# A nanobody against a nuclear transport factor 2 family protein

The target, a nuclear transport factor 2 family protein from Cellvibrionaceae: MTPQALVELVTSFYHLFESGNAEAAADLLSEDIEWHNPMPEQIPFGGEYRGRAAVIAYWTELMAALEMGPMEVDQMVAQDDTVVVVGRESSTARSTGKEYQIHWVHLYKITDGKIVYVREYNHTAAMLQAFV

The starting binder, a nanobody: QVQLQESGGGLVQPGGSLRLSCAASGTDDKLYSMGWYRQAPGKERELVASINLAGTTKYAESVEGRFTISRDNVKNTLYLQMNSLKPEDTAMYYCRDRAKNSWGQGTQVTVSS

Computed backbone of the complex, before any changes:
């Protein structure tokens, strides 16, 4: 795929996710997707997920734990099979009512028009203060 | 809102087994990221085991290999199978929904000869 086509795929993925269309967003994932979001134990979501069903379960846990604010994409960089996205979010931990604001990075790998790998890089120290 | 109720505690000899259950009820009784915690007399409450909605588990080092956390998403019930029990496992055991920060009332486990 061209870099532009890769960017468009990831842009579509974010749009589907933010609109609450988890089924359509999951259709952009490969069946054996690997999704990584390392988190300290005090945060009730994150870790490693394999397969679409596990990733949908992760998104469900996110929505149960967070009142999520709008996701803002600042920059995308695409090369070969990889897209790197730099962005921001503000969210509120439902268990405490505390808000956090972070910059994040998401790394995507794409094969045959499907997302096959995701790794989130979050400012977990800033997030952690909302969960304690 | 979820209400959590533990059961299955009791008195057992060292080397014995118990199975704890945690039933969820209320208007939002779906289980999300769940955990078993325990508190021994004079000690802080500690995480024993956790399980997320995807089924991924984690265990405290002191119970790994002896305890097994599991869930039944149809019955909205969380379990803790406790094998090879030791006197140091004596504690009040609590179920928690980690995302909602909701706690059960606890069930006593006593391991004594």
């Amino acid at each position: 795929m061209t870099p532009q086509a890769l960017v468009e795929l990831v842009t579509s993925f974010y749009h589907l996710f933010e609109s609450g269309n988890a089924e359509a967003a999951a259709d952009l994932l490969s069946e054996d997707i690997e999704w990584h979001n390392p988190m300290p134990e005090q945060i009730p979501f994150g870790g490693e997920y394999r397969g679409r069903a596990a990733v949908i379960a992760y998104w469900t846990e996110l929505m149960a734990a967070l009142e999520m604010g709008p996701m803002e994409v600042d920059q995308m960089v695409a090369q070969d099979d990889t897209v790197v996205v730099v962005g921001r979010e503000s969210s509120t931990a439902r268990s405490t009512g505390k808000e956090y604001q972070i910059h994040w990075v998401h790394l995507y790998k794409i094969t045959d028009g499907k997302i096959v790998y995701v790794r989130e890089y979050n400012h977990t120290a800033a997030m952690l203060q909302a969960f304690v | 809102q979820v209400q959590l109720q533990e059961s299955g505690g009791g008195l057992v000899q060292p080397g014995g087994s118990l199975r704890l259950s945690c039933a969820a009820s209320g208007t939002d009784d779906k289980l999300y990221s769940m955990g078993w915690y325990r508190q021994a007399p004079g000690k802080e409450r500690e995480l024993v085991a956790s399980i997320n909605l995807a089924g991924t588990t984690k265990y405290a080092e002191s119970v790994e290999g002896r305890f097994t956390i599991s869930r039944d998403n149809v019955k909205n019930t969380l379990y803790l199978q406790m094998n090879s029990l030791k006197p140091e496992d004596t504690a009040m055991y609590y179920c928690r929904d980690r995302a909602k920060n909701s706690w059960g009332q606890g069930t006593q486990v006593t391991v004594s000869s």

The site had two sides. On one, a target loop running from Glu41 to Gly46 led into a strand bearing Glu48 and Tyr49. On the other lay a helical surface made of Ala54, Ala57, Thr60, Glu61, Ala64 and Ala65. A separate loop contributed Ser95.

At the start, the binder's Ser33 in CDR1 and Arg98 in CDR3 hydrogen-bonded to the backbone of the first loop, while its Tyr32, Leu53, Ala54 and Ala99 rested on the helical side. Numbering here is sequential along each chain and follows no antibody scheme.

Every structure and effect we will discuss was computed, not measured. Each mutant was built on, and compared with, the best design so far, which I'll call the reference.

## CDR2, between strand and helix

Relative to the reference, Asn52Asp + Ala54Val greatly weakened the predicted association. The binder's Asn52 had grazed target Tyr49 and Glu61, and its Ala54 had sat against Tyr49 and the target's own Ala54. The mutant could not be placed reliably. A new negative charge near Glu61 or crowding by valine might have been responsible, and we cannot separate the two.

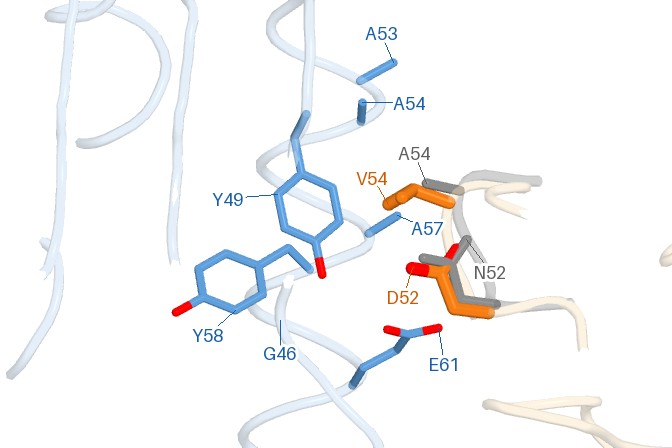
Asn52Asp + Ala54Val laid onto the reference pose near target Tyr49, Ala54 and Glu61, with old side chains gray, new ones orange and target residues blue. These views use one predicted model apiece and draw its polar contacts as dashes; the text goes by what most predictions agree on, which may be fewer bonds.

Asn52Gln was worth a look, because it greatly improved predicted binding. Where asparagine had hardly reached the target, glutamine lay against Phe45 and Tyr49 and hydrogen-bonded to both Tyr49 and the Gly46 backbone. One extra methylene apparently brought the amide within reach of these partners, outweighing some packing lost by binder residues 53 and 54. This mutant became the reference.

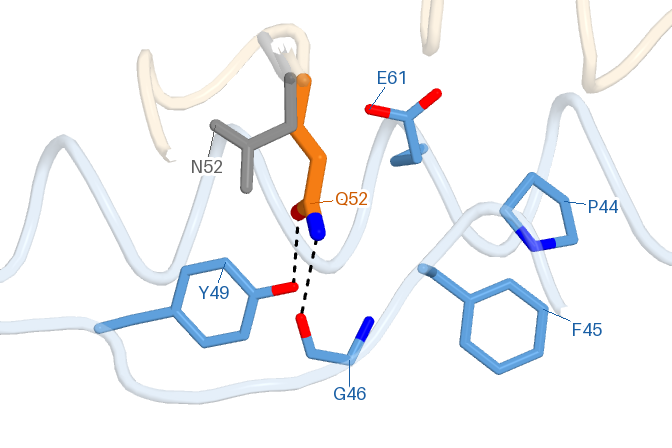
Asn52Gln beside target Phe45, Gly46, Tyr49 and Glu61.

For the Leu53Phe + Lys100Leu mutant, predicted affinity fell sharply. Binder Leu53 had lain on target Ala57 and Thr60, its backbone bonded to Glu61, while Lys100 had only brushed target Ser95. No trustworthy pose emerged. The ring may have fitted poorly against the helix, although exchanging a charged lysine for leucine could also have mattered.

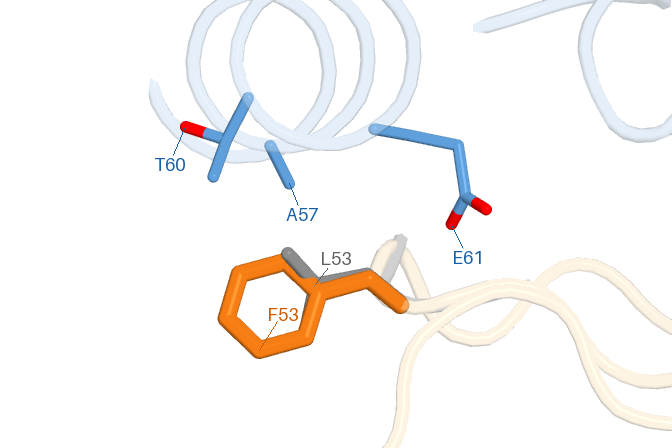
Leu53Phe beside target Ala57, Thr60 and Glu61.

Under Leu53Tyr + Asn101His, modelled binding was much worse. Another aromatic ring replaced the binder's leucine, and histidine replaced an asparagine that had rested on target Ser95. With the pose again uncertain, suspicion fell on bulk at position 53, but the second mutation left the cause open.

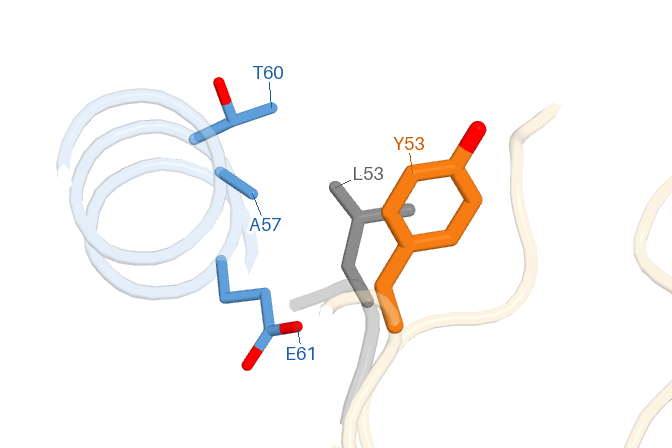
Leu53Tyr beside target Ala57, Thr60 and Glu61.

## CDR3, CDR1 and the surface around target Pro44

Introduced into this binder, Ala99Thr was an improvement for predicted binding. In the reference, alanine had touched only target Ala65, whereas threonine covered Ala64 as well, suggesting there had been room to fill. Binder Tyr32, Gln52 and Leu53 also gained packing against target Glu61, although the backbone of binder Ser33 lost its bond to that residue. Thr99 was carried forward.

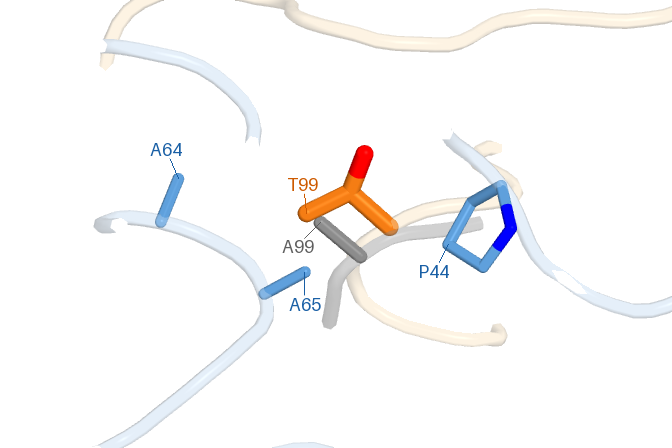
Ala99Thr beside target Pro44, Ala64 and Ala65.

Next came Ser33Thr, and predicted affinity worsened greatly. Threonine kept serine's packing and hydrogen bond at target Pro44 and added bonds to Glu61, which binder Thr99 now engaged too. Meanwhile, binder Gln52 and Leu53 lost their contacts with Glu61. The added methyl group may have shifted that glutamate's interactions at CDR2's expense, so new hydrogen bonds were no guarantee of a better design.

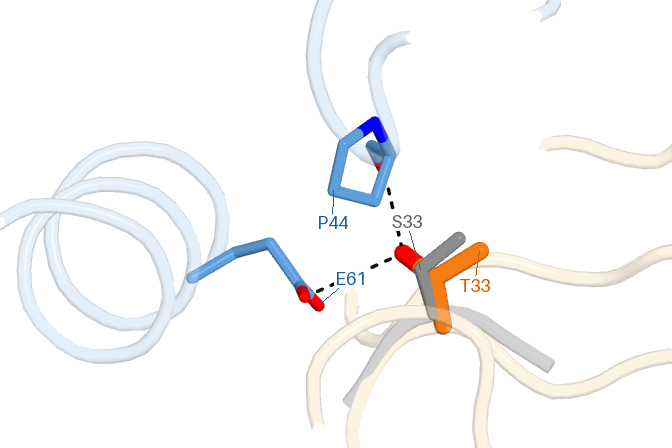
Ser33Thr beside target Pro44 and Glu61.

Relative to the reference, Lys100Arg left the predicted association about the same. Both side chains were positively charged and both merely skimmed target Ser95, so the interface had little reason to respond. Lysine stayed.

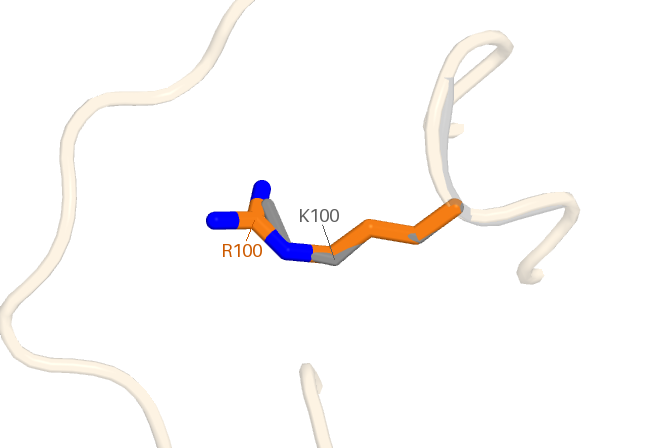
Lys100Arg, with no target residue close enough to be drawn.

Ser33Ala + Gln52Asn deserved a look, because it impaired predicted binding. Alanine still touched target Pro44 but had no hydroxyl to bond to its backbone, and the shorter asparagine gave up the bonds to target Gly46 and Tyr49. Target Glu41 gained a hydrogen bond from binder Tyr37 and a salt bridge from Arg98, which evidently did not compensate. The earlier result at position 52 implicated the reversion, but alanine's share remained unknown.

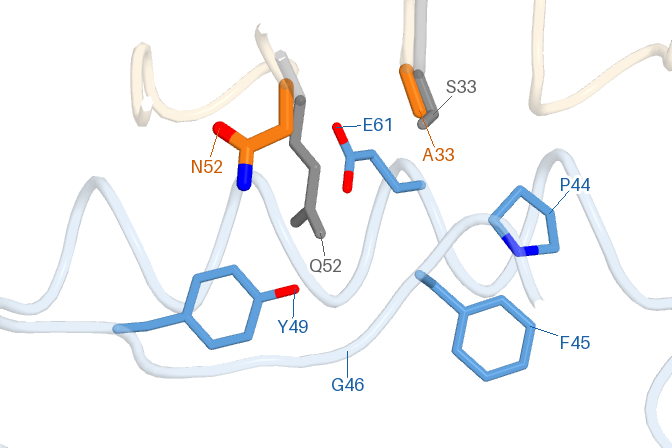
Ser33Ala + Gln52Asn beside target Pro44, Gly46, Tyr49 and Glu61.

For the Asn101Asp mutant, computed affinity dropped steeply. The binder's asparagine had made only glancing contact with target Ser95, and the mutant had no dependable pose, so the contacts did not explain the loss. One possibility was that a site rich in glutamates disfavored another negative charge.

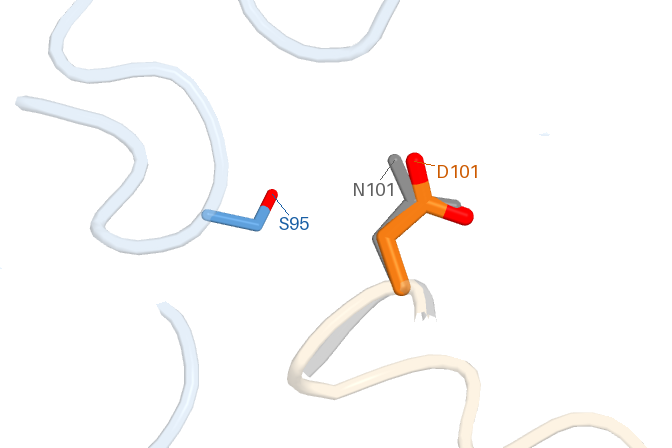
Asn101Asp laid onto the reference pose near target Ser95.

## CDR2 and CDR3 along the helix and loop

Under Leu53Phe + Ala54Thr, predicted binding was far worse. Binder Leu53 had spanned target Ala57, Thr60 and Glu61, and its neighbor had nestled against target Tyr49 and Ala54. Both had bonded to Glu61 through their backbones. Enlarging them together left no convincing pose, as we might expect if space there was tight.

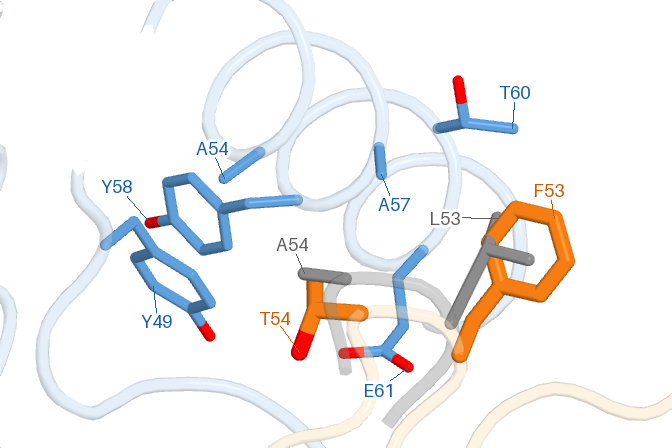
Leu53Phe + Ala54Thr beside target Tyr49, Ala54, Ala57, Thr60 and Glu61.

Introduced on its own, Arg98Gly was a major setback for modelled binding. The binder's arginine had lain against target Pro44 and hydrogen-bonded to the backbone at Glu41 and Ile43. Glycine removed the side chain and may also have loosened CDR3. The complex could no longer be placed with confidence, which suggested that arginine anchored the binder on this loop.

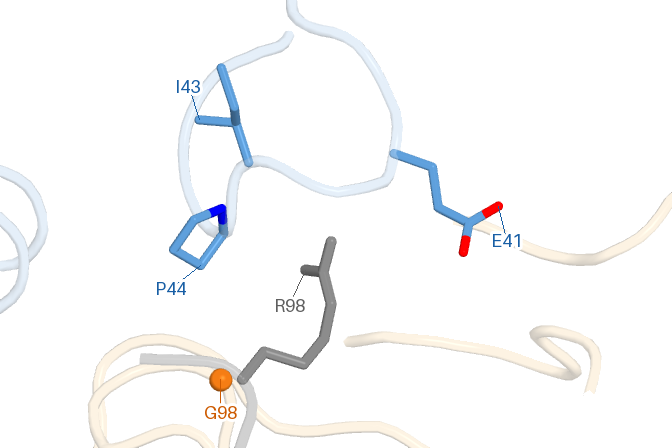
Arg98Gly laid onto the reference pose near target Glu41, Ile43 and Pro44.

Then came Gln52Tyr + Arg98Trp, and predicted affinity worsened severely. Two flexible polar side chains, which between them had bonded to target Glu41, Ile43, Gly46 and Tyr49, gave way to bulky rings. No reliable pose remained. Presumably one or both rings could not reproduce that hydrogen-bond geometry.

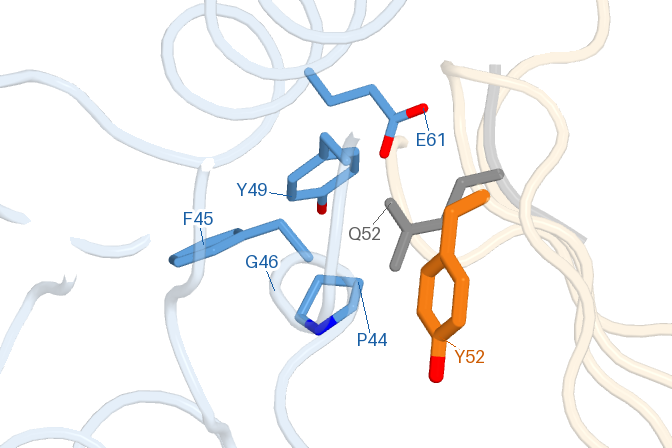
Gln52Tyr laid onto the reference pose near target Phe45, Gly46 and Tyr49.

## The strand edge and the surface from target Pro44 to Ala65

Relative to the reference, Thr56Asn + Thr99Ile strengthened the predicted association. Binder Asn56 kept threonine's bond to the target Glu48 backbone and added packing against Tyr49. Ile99 retained target Ala64 and Ala65 and reached Pro44 and Glu61, bridging loop and helix with a larger nonpolar side chain. At target Glu61, binder Ser33 regained its backbone bond, while binder Ala54 lost one and Gln52 lost its packing. Either mutation could have supplied the gain, and both entered the reference.

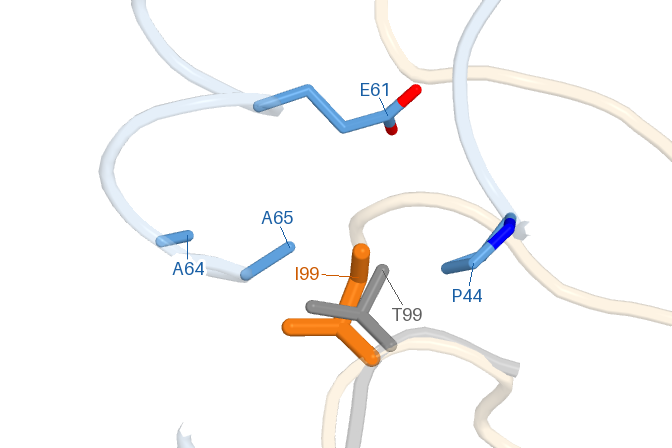
Thr99Ile beside target Pro44, Glu61, Ala64 and Ala65.

Leu53Ile + Asn56Trp merited a look, because it reduced predicted binding. Isoleucine, which branches closer to the backbone than leucine, lost target Thr60. Tryptophan moved the hydrogen bond from the target backbone at Glu48 to Gly46, and lay on Gly47 and Glu48 instead of Tyr49. Contacts shifted elsewhere too, with binder Ile99 losing target Glu61, so neither mutation could be blamed alone.

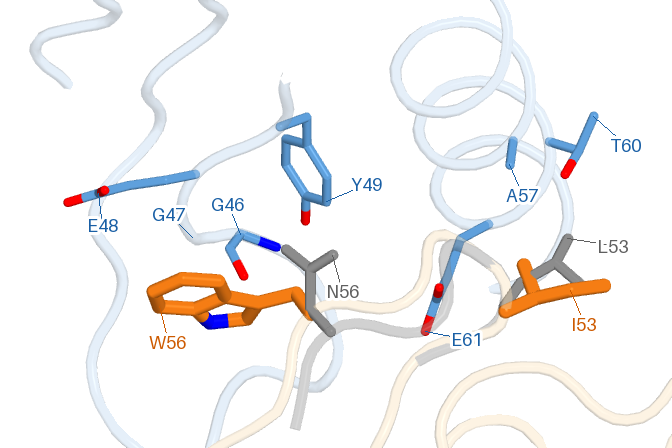
Leu53Ile + Asn56Trp beside target Gly46, Glu48, Tyr49, Ala57, Thr60 and Glu61.

For the Ile99His mutant, modelled affinity fell far below that of the reference. Histidine touched the same target residues and even added a bond to the Glu61 backbone, while binder Ser33 lost its bond to that glutamate. These contacts hardly explained so large a drop. Perhaps burying a polar ring against proline and alanines cost more than the new bond returned.

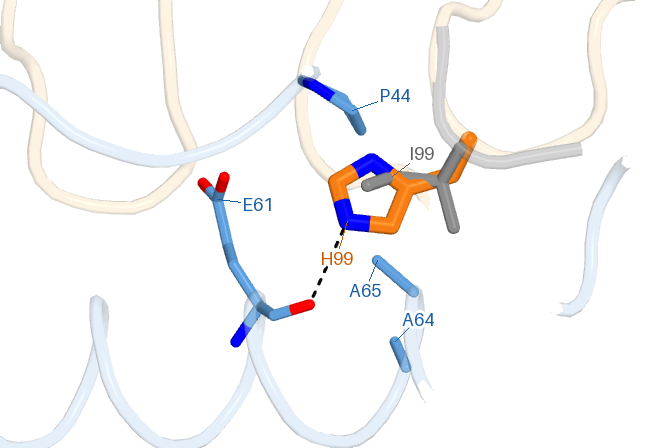
Ile99His beside target Pro44, Glu61, Ala64 and Ala65.

Under Ser33Asp + Arg98Tyr, predicted binding was much worse. Both original binder residues had rested on target Pro44 and bonded to the backbone of its loop, and the mutant gave no credible pose. Besides disturbing those bonds, the pair added a negative charge and removed a positive one near target Glu61 and Glu41, which was plausibly unfavorable.

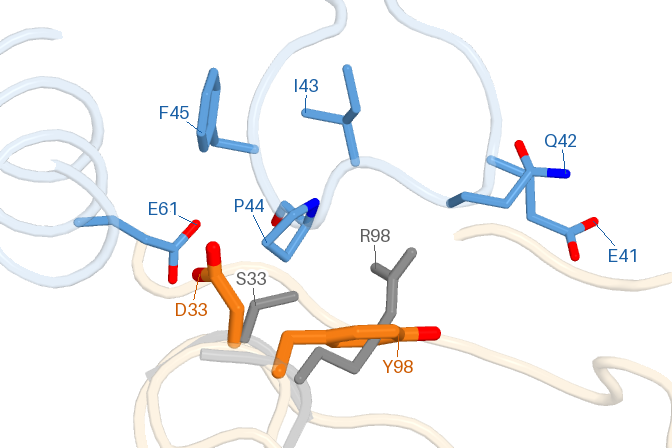
Ser33Asp + Arg98Tyr laid onto the reference pose near target Glu41, Pro44 and Glu61.

## The whole interface

The best design carried Asn52Gln + Thr56Asn + Ala99Ile. It had a confidently modelled interface and was predicted to bind far better than the starting nanobody.

Its sequence: QVQLQESGGGLVQPGGSLRLSCAASGTDDKLYSMGWYRQAPGKERELVASIQLAGNTKYAESVEGRFTISRDNVKNTLYLQMNSLKPEDTAMYYCRDRIKNSWGQGTQVTVSS

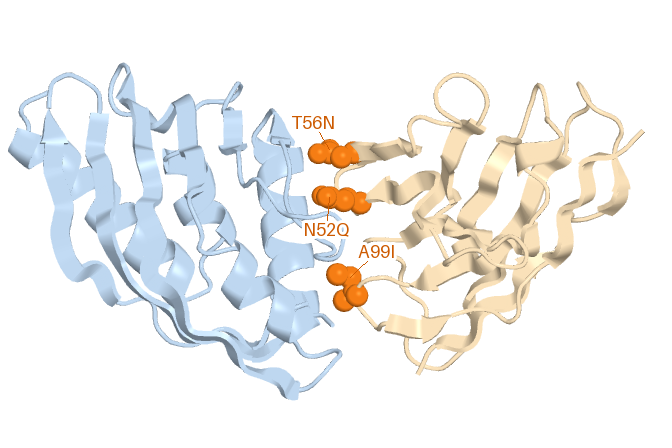
The final complex, with the target pale blue, the binder pale orange and side chains that differ from the start as orange spheres.

So what did this target want? Along its loop and strand, the predictions favored polar binder side chains of just the length to reach the backbone: serine at 33, glutamine at 52 and arginine at 98. Asparagine suited position 56, although it was never tested alone. On the helical side they favored aliphatic packing, with leucine at 53, a small alanine at 54 and isoleucine at 99 reaching across to target Pro44. Position 100 accepted lysine or arginine.

The predictions argued against threonine at 33, glycine at 98, histidine at 99 and aspartate at 101. Aromatic rings at 53, larger residues at 54 and aspartate at 33 or 52 also fared badly, though only ever in paired mutants. Overall, they favored modest extensions that preserved the bonds to the target's backbone and brought no new negative charge to this acidic site.